# Mutating a nanobody against a HicA family toxin

The target was a bacterial HicA family toxin from a type II toxin-antitoxin system.

Target sequence: MTGMPVITSKIMIEFLSSLGFKQKRHKGSHKFFRHPDGRTTTVPDHKGEDLGRGITNKILKDAEVTINDFINWR

Starting nanobody (VHH), numbered sequentially along the chain: QLQLVESGGGLVQAGGSMRLSCAASGFSGHILYGWHRQAPGKQRELVAKILGDYTNYDDSVKGRFTISRDNTKNTVYLQMNSLKVEDTAVYYCAAIPLGLPDGKTYWGQGTQVTVSS

Backbone model:
Amino acid sequence: MTGMPVITSKIMIEFLSSLGFKQKRHKGSHKFFRHPDGRTTTVPDHKGEDLGRGITNKILKDAEVTINDFINWR
Amino acid sequence: QLQLVESGGGLVQAGGSMRLSCAASGFSGHILYGWHRQAPGKQRELVAKILGDYTNYDDSVKGRFTISRDNTKNTVYLQMNSLKVEDTAVYYCAAIPLGLPDGKTYWGQGTQVTVSS
């Protein structure tokens, strides 16, 4: 078993919200998020699809959290 | 030094209510707080967790227990209503500082909750 769960854009957005990120704009299938402390990230929102491992890792890095933080949170 | 100290446990009759407190010191940043419990002979289990406005509960306590934080973010509470004998356990406060490579969980010493019929 890998250490990377399957993550949808919906649950990633819930996690970002719990960290204090706010959606600031929506351009096509991409949602832009900003935290009051200046951190930002973009979440692709392709209706019903799982996030790829690469984009999942980038979002977590942008949010300055780890995959284990997500696992503990869910 | 990072420390969690639980209080508020004790003896209560079934159907009663009790509020647990967890004083957190030395923690900064985004902290995932939780309450866990361990009954004799059983494994420690998650009861509730909180991060920002997000809360999540074990199915066995939904509608009866409420996790919350005060305005300072240094104290975490567990309001327990409609208590059952099955809720008897040692209750532990847990904290996970987010963004750290090791993902370490910090634990309090626990507070005993005993629900009598």

All structures and outcomes here came from computation, and none was measured by experiment.

1. With T105->Y in CDR3, the binder was predicted to track the starting design closely. Threonine had made no steady contact with the target, and the longer tyrosine only grazed target N72, apparently too lightly to matter. The starting design remained the incumbent, the best design so far and the parent of the next variant.

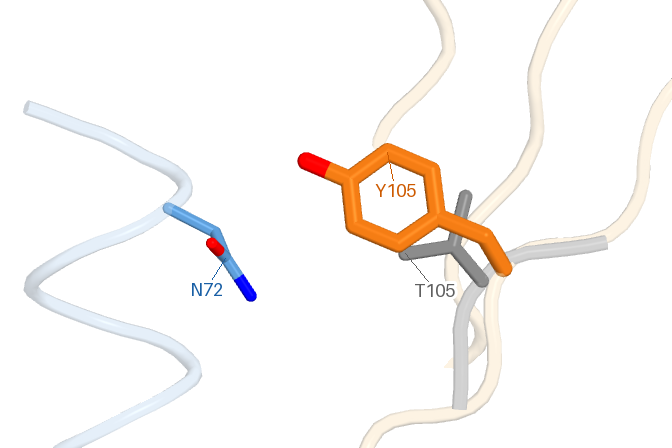
T105->Y beside target N72, with the old side chain in gray, the new one in orange and the target in blue. Here and below, any dashes link polar atoms that lie close in one sampled model; the discussion ignores those that don't recur across predictions.

2. With L32->A in CDR1 and G99->A in CDR3, the binder's predicted hold on the target loosened greatly. L32 had rested against target N72 and W73, while the backbone of G99 had hydrogen-bonded to target D69. The variant could not be placed reliably on the target. Lost leucine packing or crowding by the added methyl at position 99 could have been responsible, and both mutations were dropped.

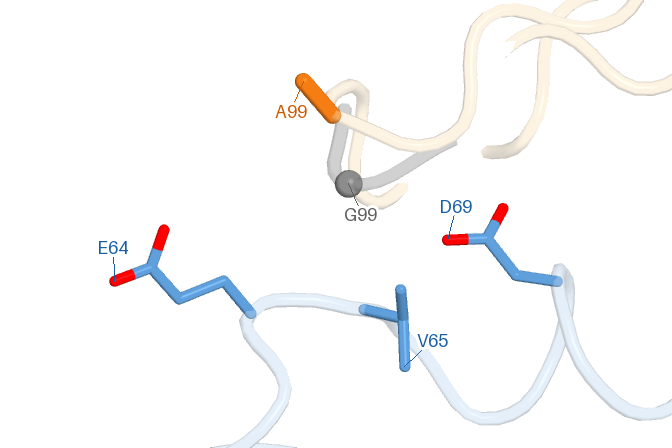
G99->A, overlaid on the earlier pose, with target E64, V65 and D69.

3. The thing to know about Y54->R in CDR2 with L98->T in CDR3 was that the pair sharply weakened the predicted interaction. Y54 had lain against target S18 and W73, and L98 against target D69. Both replacements were more polar, which may have spoiled that packing, but no dependable pose emerged to show it. Neither was kept.

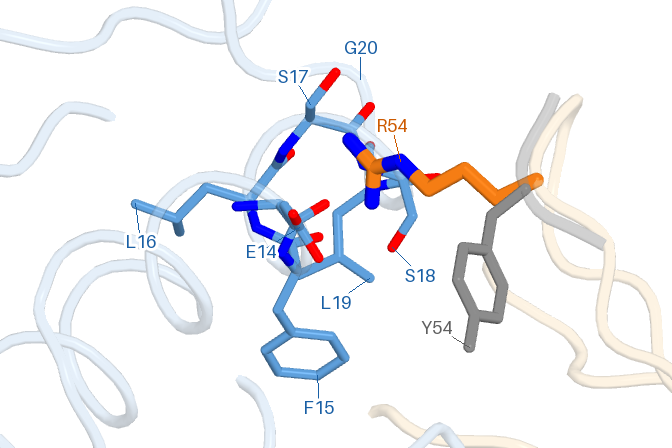
Y54->R, overlaid on the earlier pose, with the target stretch from E14 to G20.

4. The next mutation modelled was Y54->D alone, and it appeared to impair binding. The new contacts were uncertain, but a short, charged aspartate would be a poor substitute for an aromatic ring lying against target S18 and W73. The incumbent kept its tyrosine.

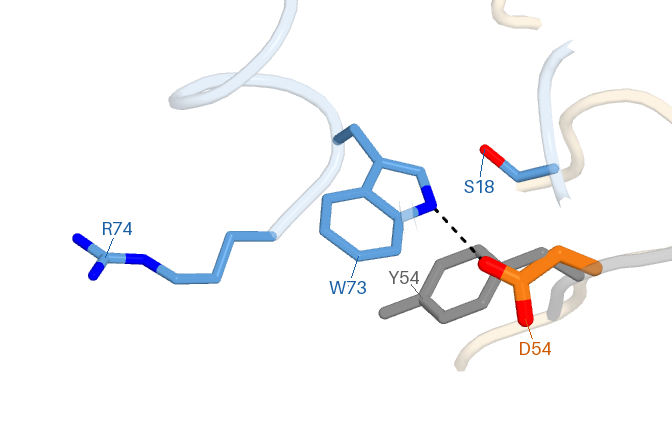
Y54->D with target S18, W73 and R74.

5. For G99->E, the computed verdict was strongly detrimental. Glycine had brought the CDR3 backbone within hydrogen-bonding distance of target D69. Glutamate may have crowded that approach or been repelled by target D69 and E64, although the variant gave no trustworthy pose to check. Glycine stayed.

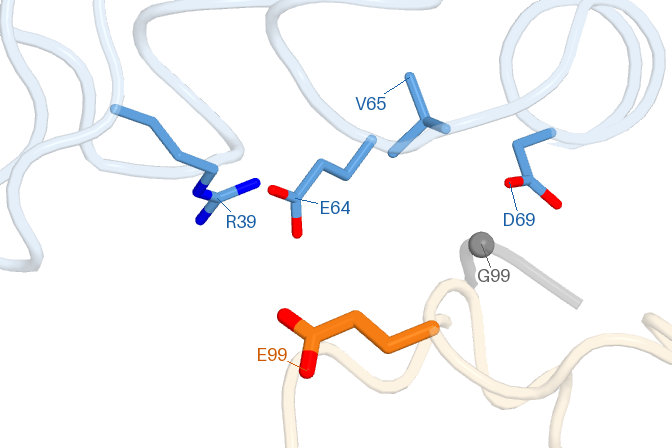
G99->E, overlaid on the earlier pose, with target R39, E64, V65 and D69.

6. With K49->H and Y54->A, both in CDR2, predicted affinity fell steeply. K49 had hydrogen-bonded to the backbone of target N72, W73 and R74, and both binder residues had leaned on target W73. Histidine lacks lysine's reach and alanine lacks tyrosine's ring, so either could have hurt. The pose was unresolved, and the pair was discarded.

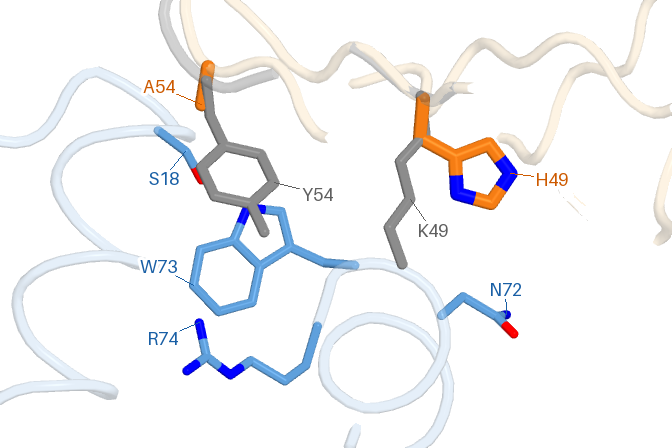
K49->H and Y54->A, overlaid on the earlier pose, with target S18, N72, W73 and R74.

7. As long as it carried H30->M in CDR1 and L98->W in CDR3, the binder was expected to fall far short of the incumbent. Methionine was unlikely to replace the hydrogen bond from H30 to target R39, and tryptophan may have been too bulky for leucine's place beside target D69. With two mutations and no reliable pose, the cause stayed open. Neither went forward.

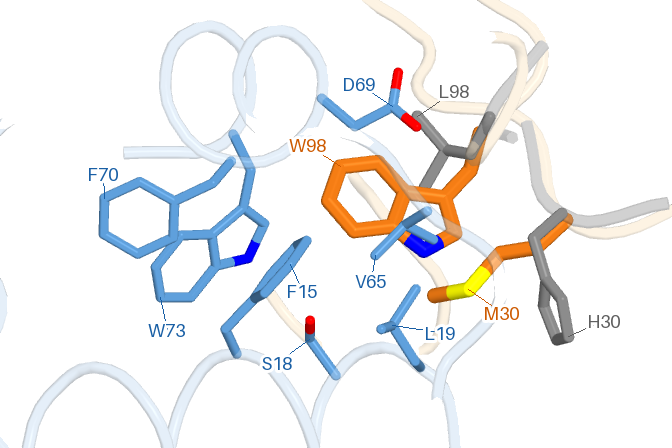
L98->W and H30->M, overlaid on the earlier pose, with target residues including F15, L19, V65 and D69.

8. With I96->Y in CDR3, the binder's modelled hold on the target tightened. Isoleucine had simply sat against target N72. Tyrosine packed against both target D69 and N72, and hydrogen-bonded to target N68 and D69, including the backbone of D69. Binder Y54 also gained contact with target E14. A ring tipped with a hydroxyl seemed to suit this polar helix face, offering packing and hydrogen bonding together. This variant became the incumbent.

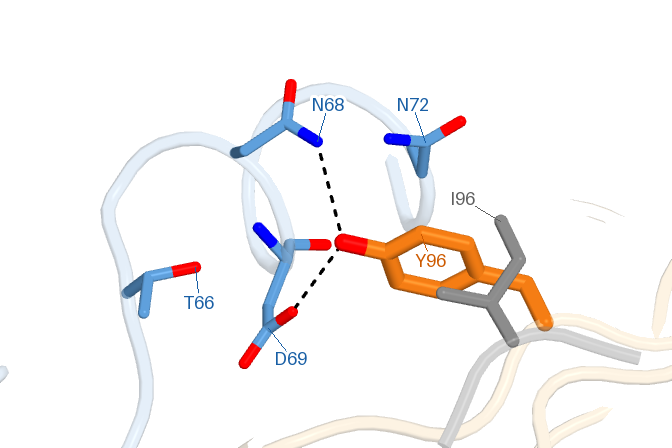
I96->Y with target T66, N68, D69 and N72.

9. The point about S28->T in CDR1 was that it left the predicted interaction about the same. Neither serine nor threonine made lasting contact with the target, so the extra methyl presumably had nothing to engage. The mutation was not retained.

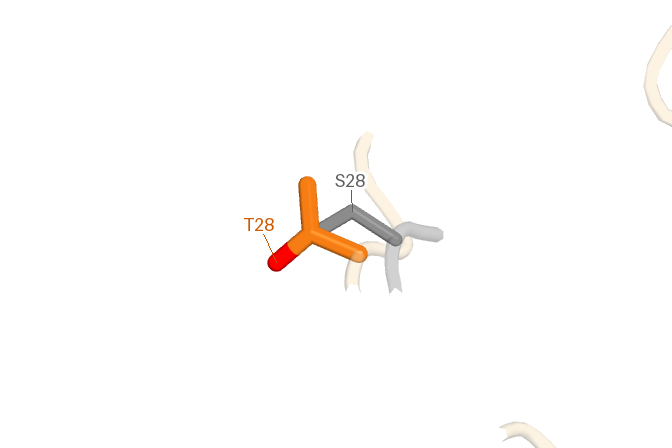
S28->T, with no target residue near enough to be drawn.

10. Modelled next was K49->R, which appeared to impair binding severely. Arginine still hydrogen-bonded to the backbone of target N72 and W73, but no longer to that of R74. Binder L32 also lost its packing with target N72, and binder Y54 with target E14. The charge was conserved, so shape was the likelier problem: the broad guanidinium group may not have fitted where lysine's compact amine did. Lysine stayed.

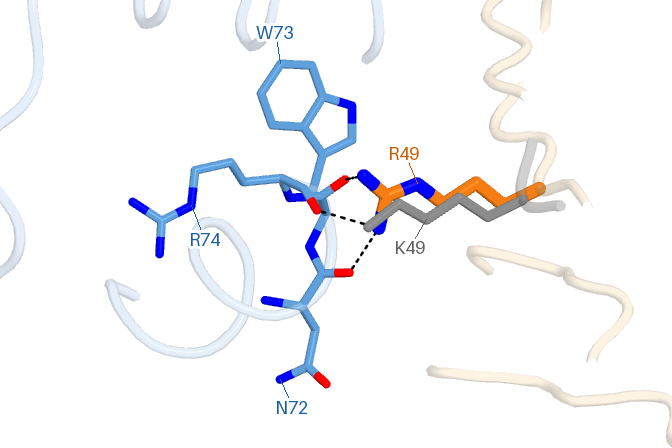
K49->R with target N72, W73 and R74.

11. For T105->Y, now made alongside Y96, the computed verdict was beneficial. Where threonine had only brushed target N72, tyrosine packed against it and formed a hydrogen bond. Binder Y96 also gained a hydrogen bond to target N72 while giving up the one to the backbone of target D69. The same mutation had been neutral in the first variant, which suggested that Y96 helped seat the second ring. This variant became the incumbent.

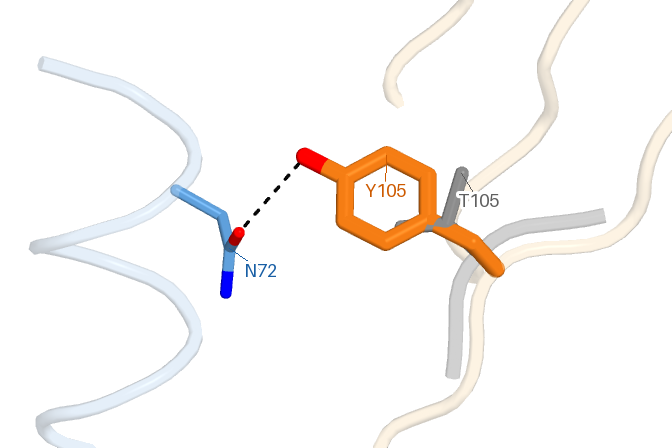
T105->Y with target N72.

12. With L98->R, the binder's predicted affinity dropped sharply. In the incumbent, this CDR3 leucine nestled against target F15, V65 and D69. The arginine variant had no credible pose. Pushing a charge against the nonpolar F15 and V65 probably cost more than any attraction to D69 could repay, and leucine was kept.

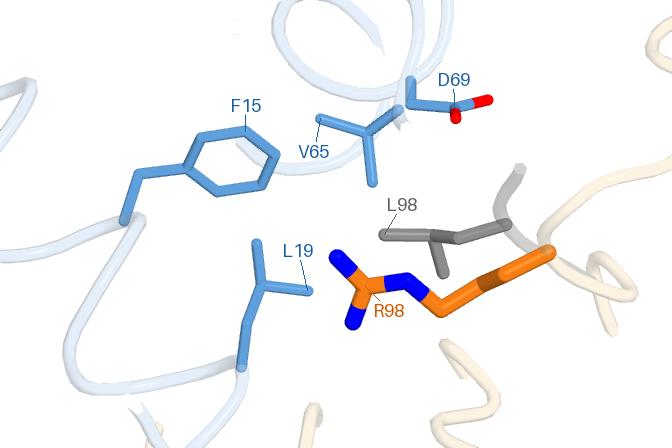
L98->R, overlaid on the earlier pose, with target F15, L19, V65 and D69.

13. As long as K49->D was included, the binder was predicted to underperform the incumbent badly. Lysine had donated hydrogen bonds to the backbone of target N72, W73 and R74, at the end of the chain shown. No firm pose was found, but aspartate is short, negative and normally unable to donate such bonds, which plausibly explained the loss. It was rejected.

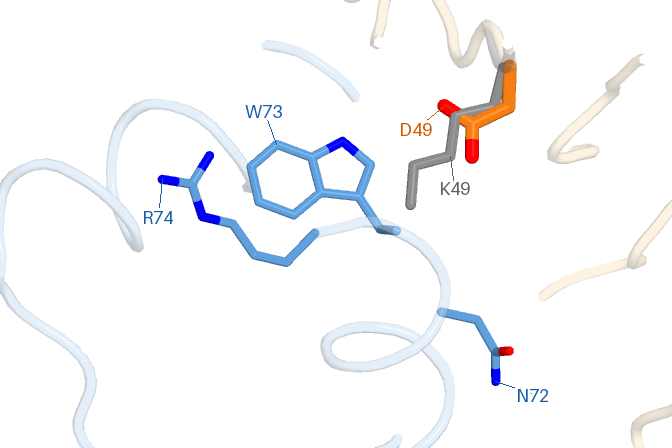
K49->D, overlaid on the earlier pose, with target N72, W73 and R74.

14. With L32->V in CDR1, the computed hold on the target loosened greatly. Leucine had packed against target N72, whereas valine met target W73. Binder K49 gained packing with target R74, but binder K49 and Y54 lost their hydrogen bonds to the backbone of target W73, and binder Y96 lost its bond to target D69. The shorter, beta-branched side chain seemed to unsettle its neighbours, and it was not kept.

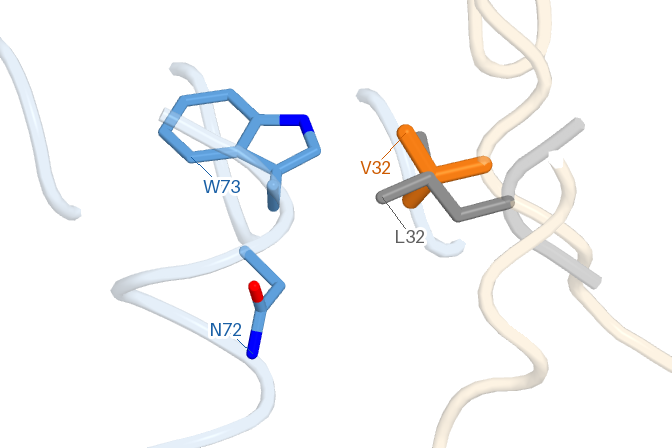
L32->V with target N72 and W73.

15. The thing to know about H30->N in CDR1 with K replacing N in CDR2, N56->K, was that together they strengthened the predicted interaction. H30 had by now only skimmed target L19, H35 and R39, and asparagine likewise skimmed L19 and R39. At position 56, a faint contact with target R74 became packing and a hydrogen bond to its backbone. Lysine's reach offered a plausible explanation, but neither mutation was tried alone. Both entered the new incumbent.

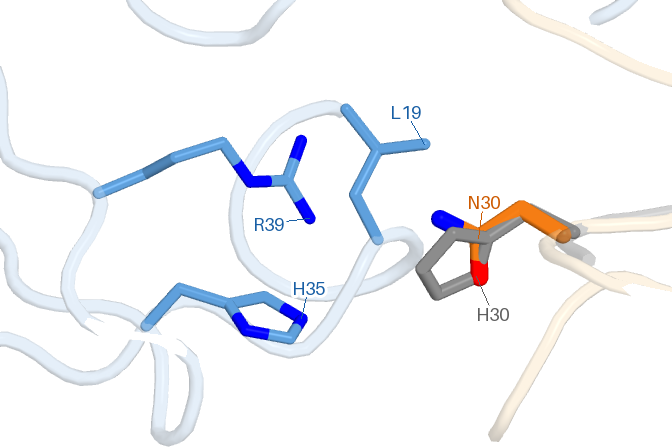
H30->N with target L19, H35 and R39.

16. Modelled here were Y96->H and Y105->R in CDR3, and they appeared to impair binding heavily. Local contacts explained little: H96 packed against and hydrogen-bonded to target D69 and N72, and R105 did both with N72. Elsewhere, binder L51, K56 and L98 lost packing with target W73, R74 and F15, respectively. One or both tyrosines may have helped position the wider interface, and both stayed.

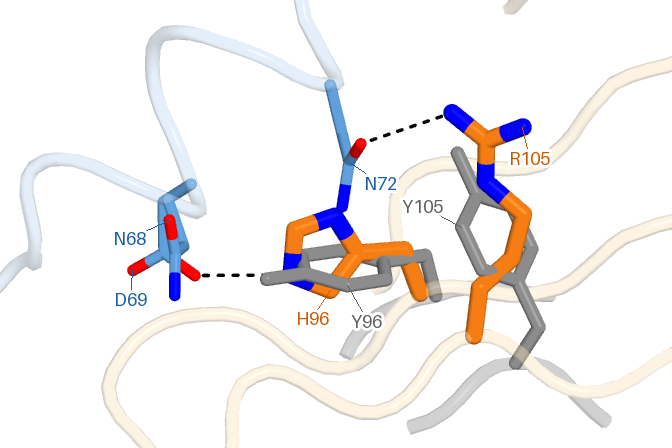
Y96->H and Y105->R with target N68, D69 and N72.

17. For G99->H, the computed verdict was detrimental. Histidine preserved the backbone hydrogen bond to target D69 and added a bond to the backbone of target E64, so the contacts did not account for the decline. The loop may have favored a conformation that glycine adopts more easily. The incumbent stood.

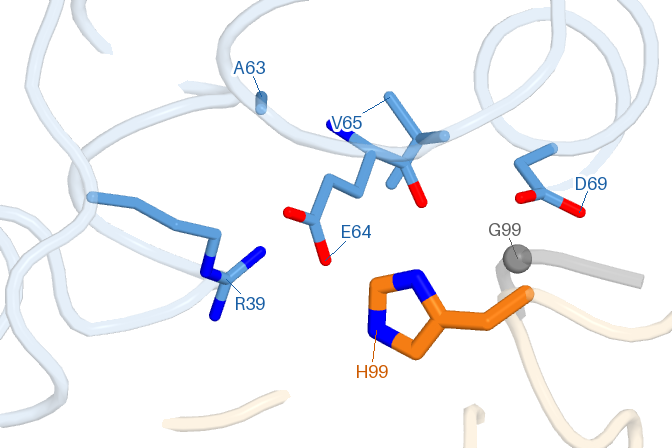
G99->H with target R39, A63, E64, V65 and D69.

18. With K56->Y in CDR2 and G99->Y in CDR3, expected affinity fell a long way. Y56 made no stable contact, forfeiting lysine's grip on target R74. Y99 hydrogen-bonded to target R39 but lacked the backbone bond to target D69, and binder Y54 lost its bond to the backbone of target W73. Either mutation could have done the damage, and neither was kept.

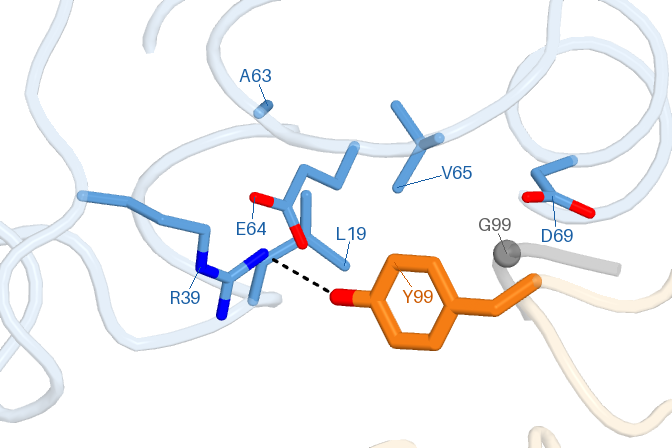
G99->Y with target residues including R39, E64, V65 and D69.

19. As long as it carried L51->T and G52->H in CDR2, the binder was predicted to trail far behind the incumbent. Leucine had spanned target S18 and W73, while threonine reached only S18. Glycine had grazed target S18, and histidine instead pressed against target L19. Binder Y54 lost its hydrogen bond to the backbone of target W73, and binder L98 its packing with target F15. The new contact apparently could not offset these losses, and the pair was dropped.

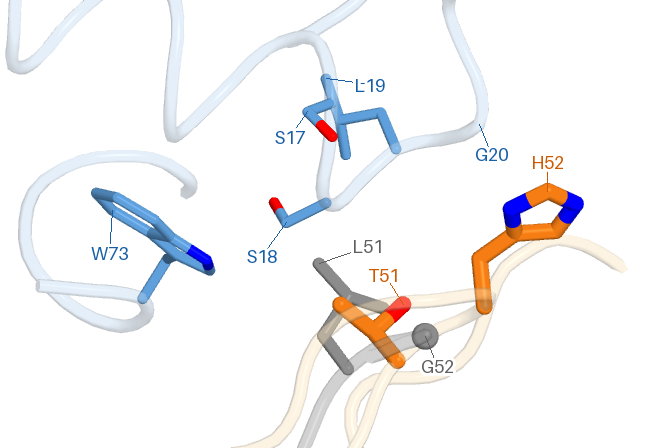
L51->T and G52->H with target S17, S18, L19, G20 and W73.

The best design overall was variant 15, carrying H30->N, N56->K, I96->Y and T105->Y. It was predicted to bind far better than the starting design, and its interface was modelled with confidence.

Final sequence: QLQLVESGGGLVQAGGSMRLSCAASGFSGNILYGWHRQAPGKQRELVAKILGDYTKYDDSVKGRFTISRDNTKNTVYLQMNSLKVEDTAVYYCAAYPLGLPDGKYYWGQGTQVTVSS

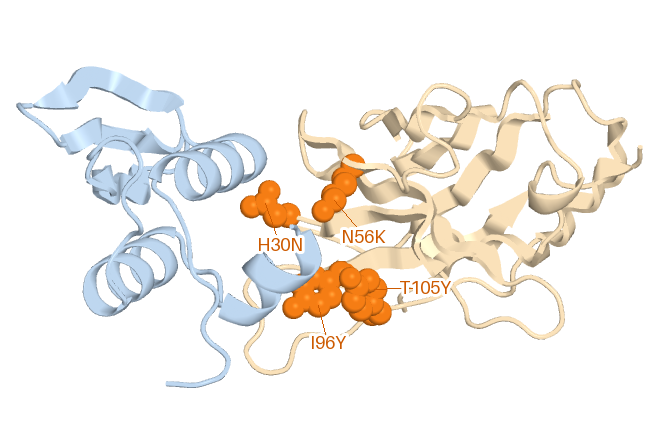
The whole final complex, with the target in pale blue, the binder in pale orange and the side chains that differ from the start as orange spheres.

The predictions favored a binder that engaged the target helix bearing D69, N72 and W73, along with the chain end at R74. In CDR3, they favored tyrosines at 96 and 105 to combine packing with hydrogen bonds, with Y105 helping only once Y96 was present. They also favored leucine at 98 against target F15 and D69, and glycine at 99, whose backbone bonded to target D69.

In CDR2, the preference was for lysine at 49 to bond to the target's terminal backbone, and for leucine at 51 and tyrosine at 54 to cover target S18 and W73. Lysine at 56 reached target R74, though its gain was seen only together with binder N30. In CDR1, leucine was preferred at 32, against target N72.

The single mutations argued against acidic residues at binder positions 49, 54 and 99, arginine at 98 and histidine at 99. They also argued against seemingly conservative swaps within the interface, since K49->R and L32->V each carried a large predicted cost.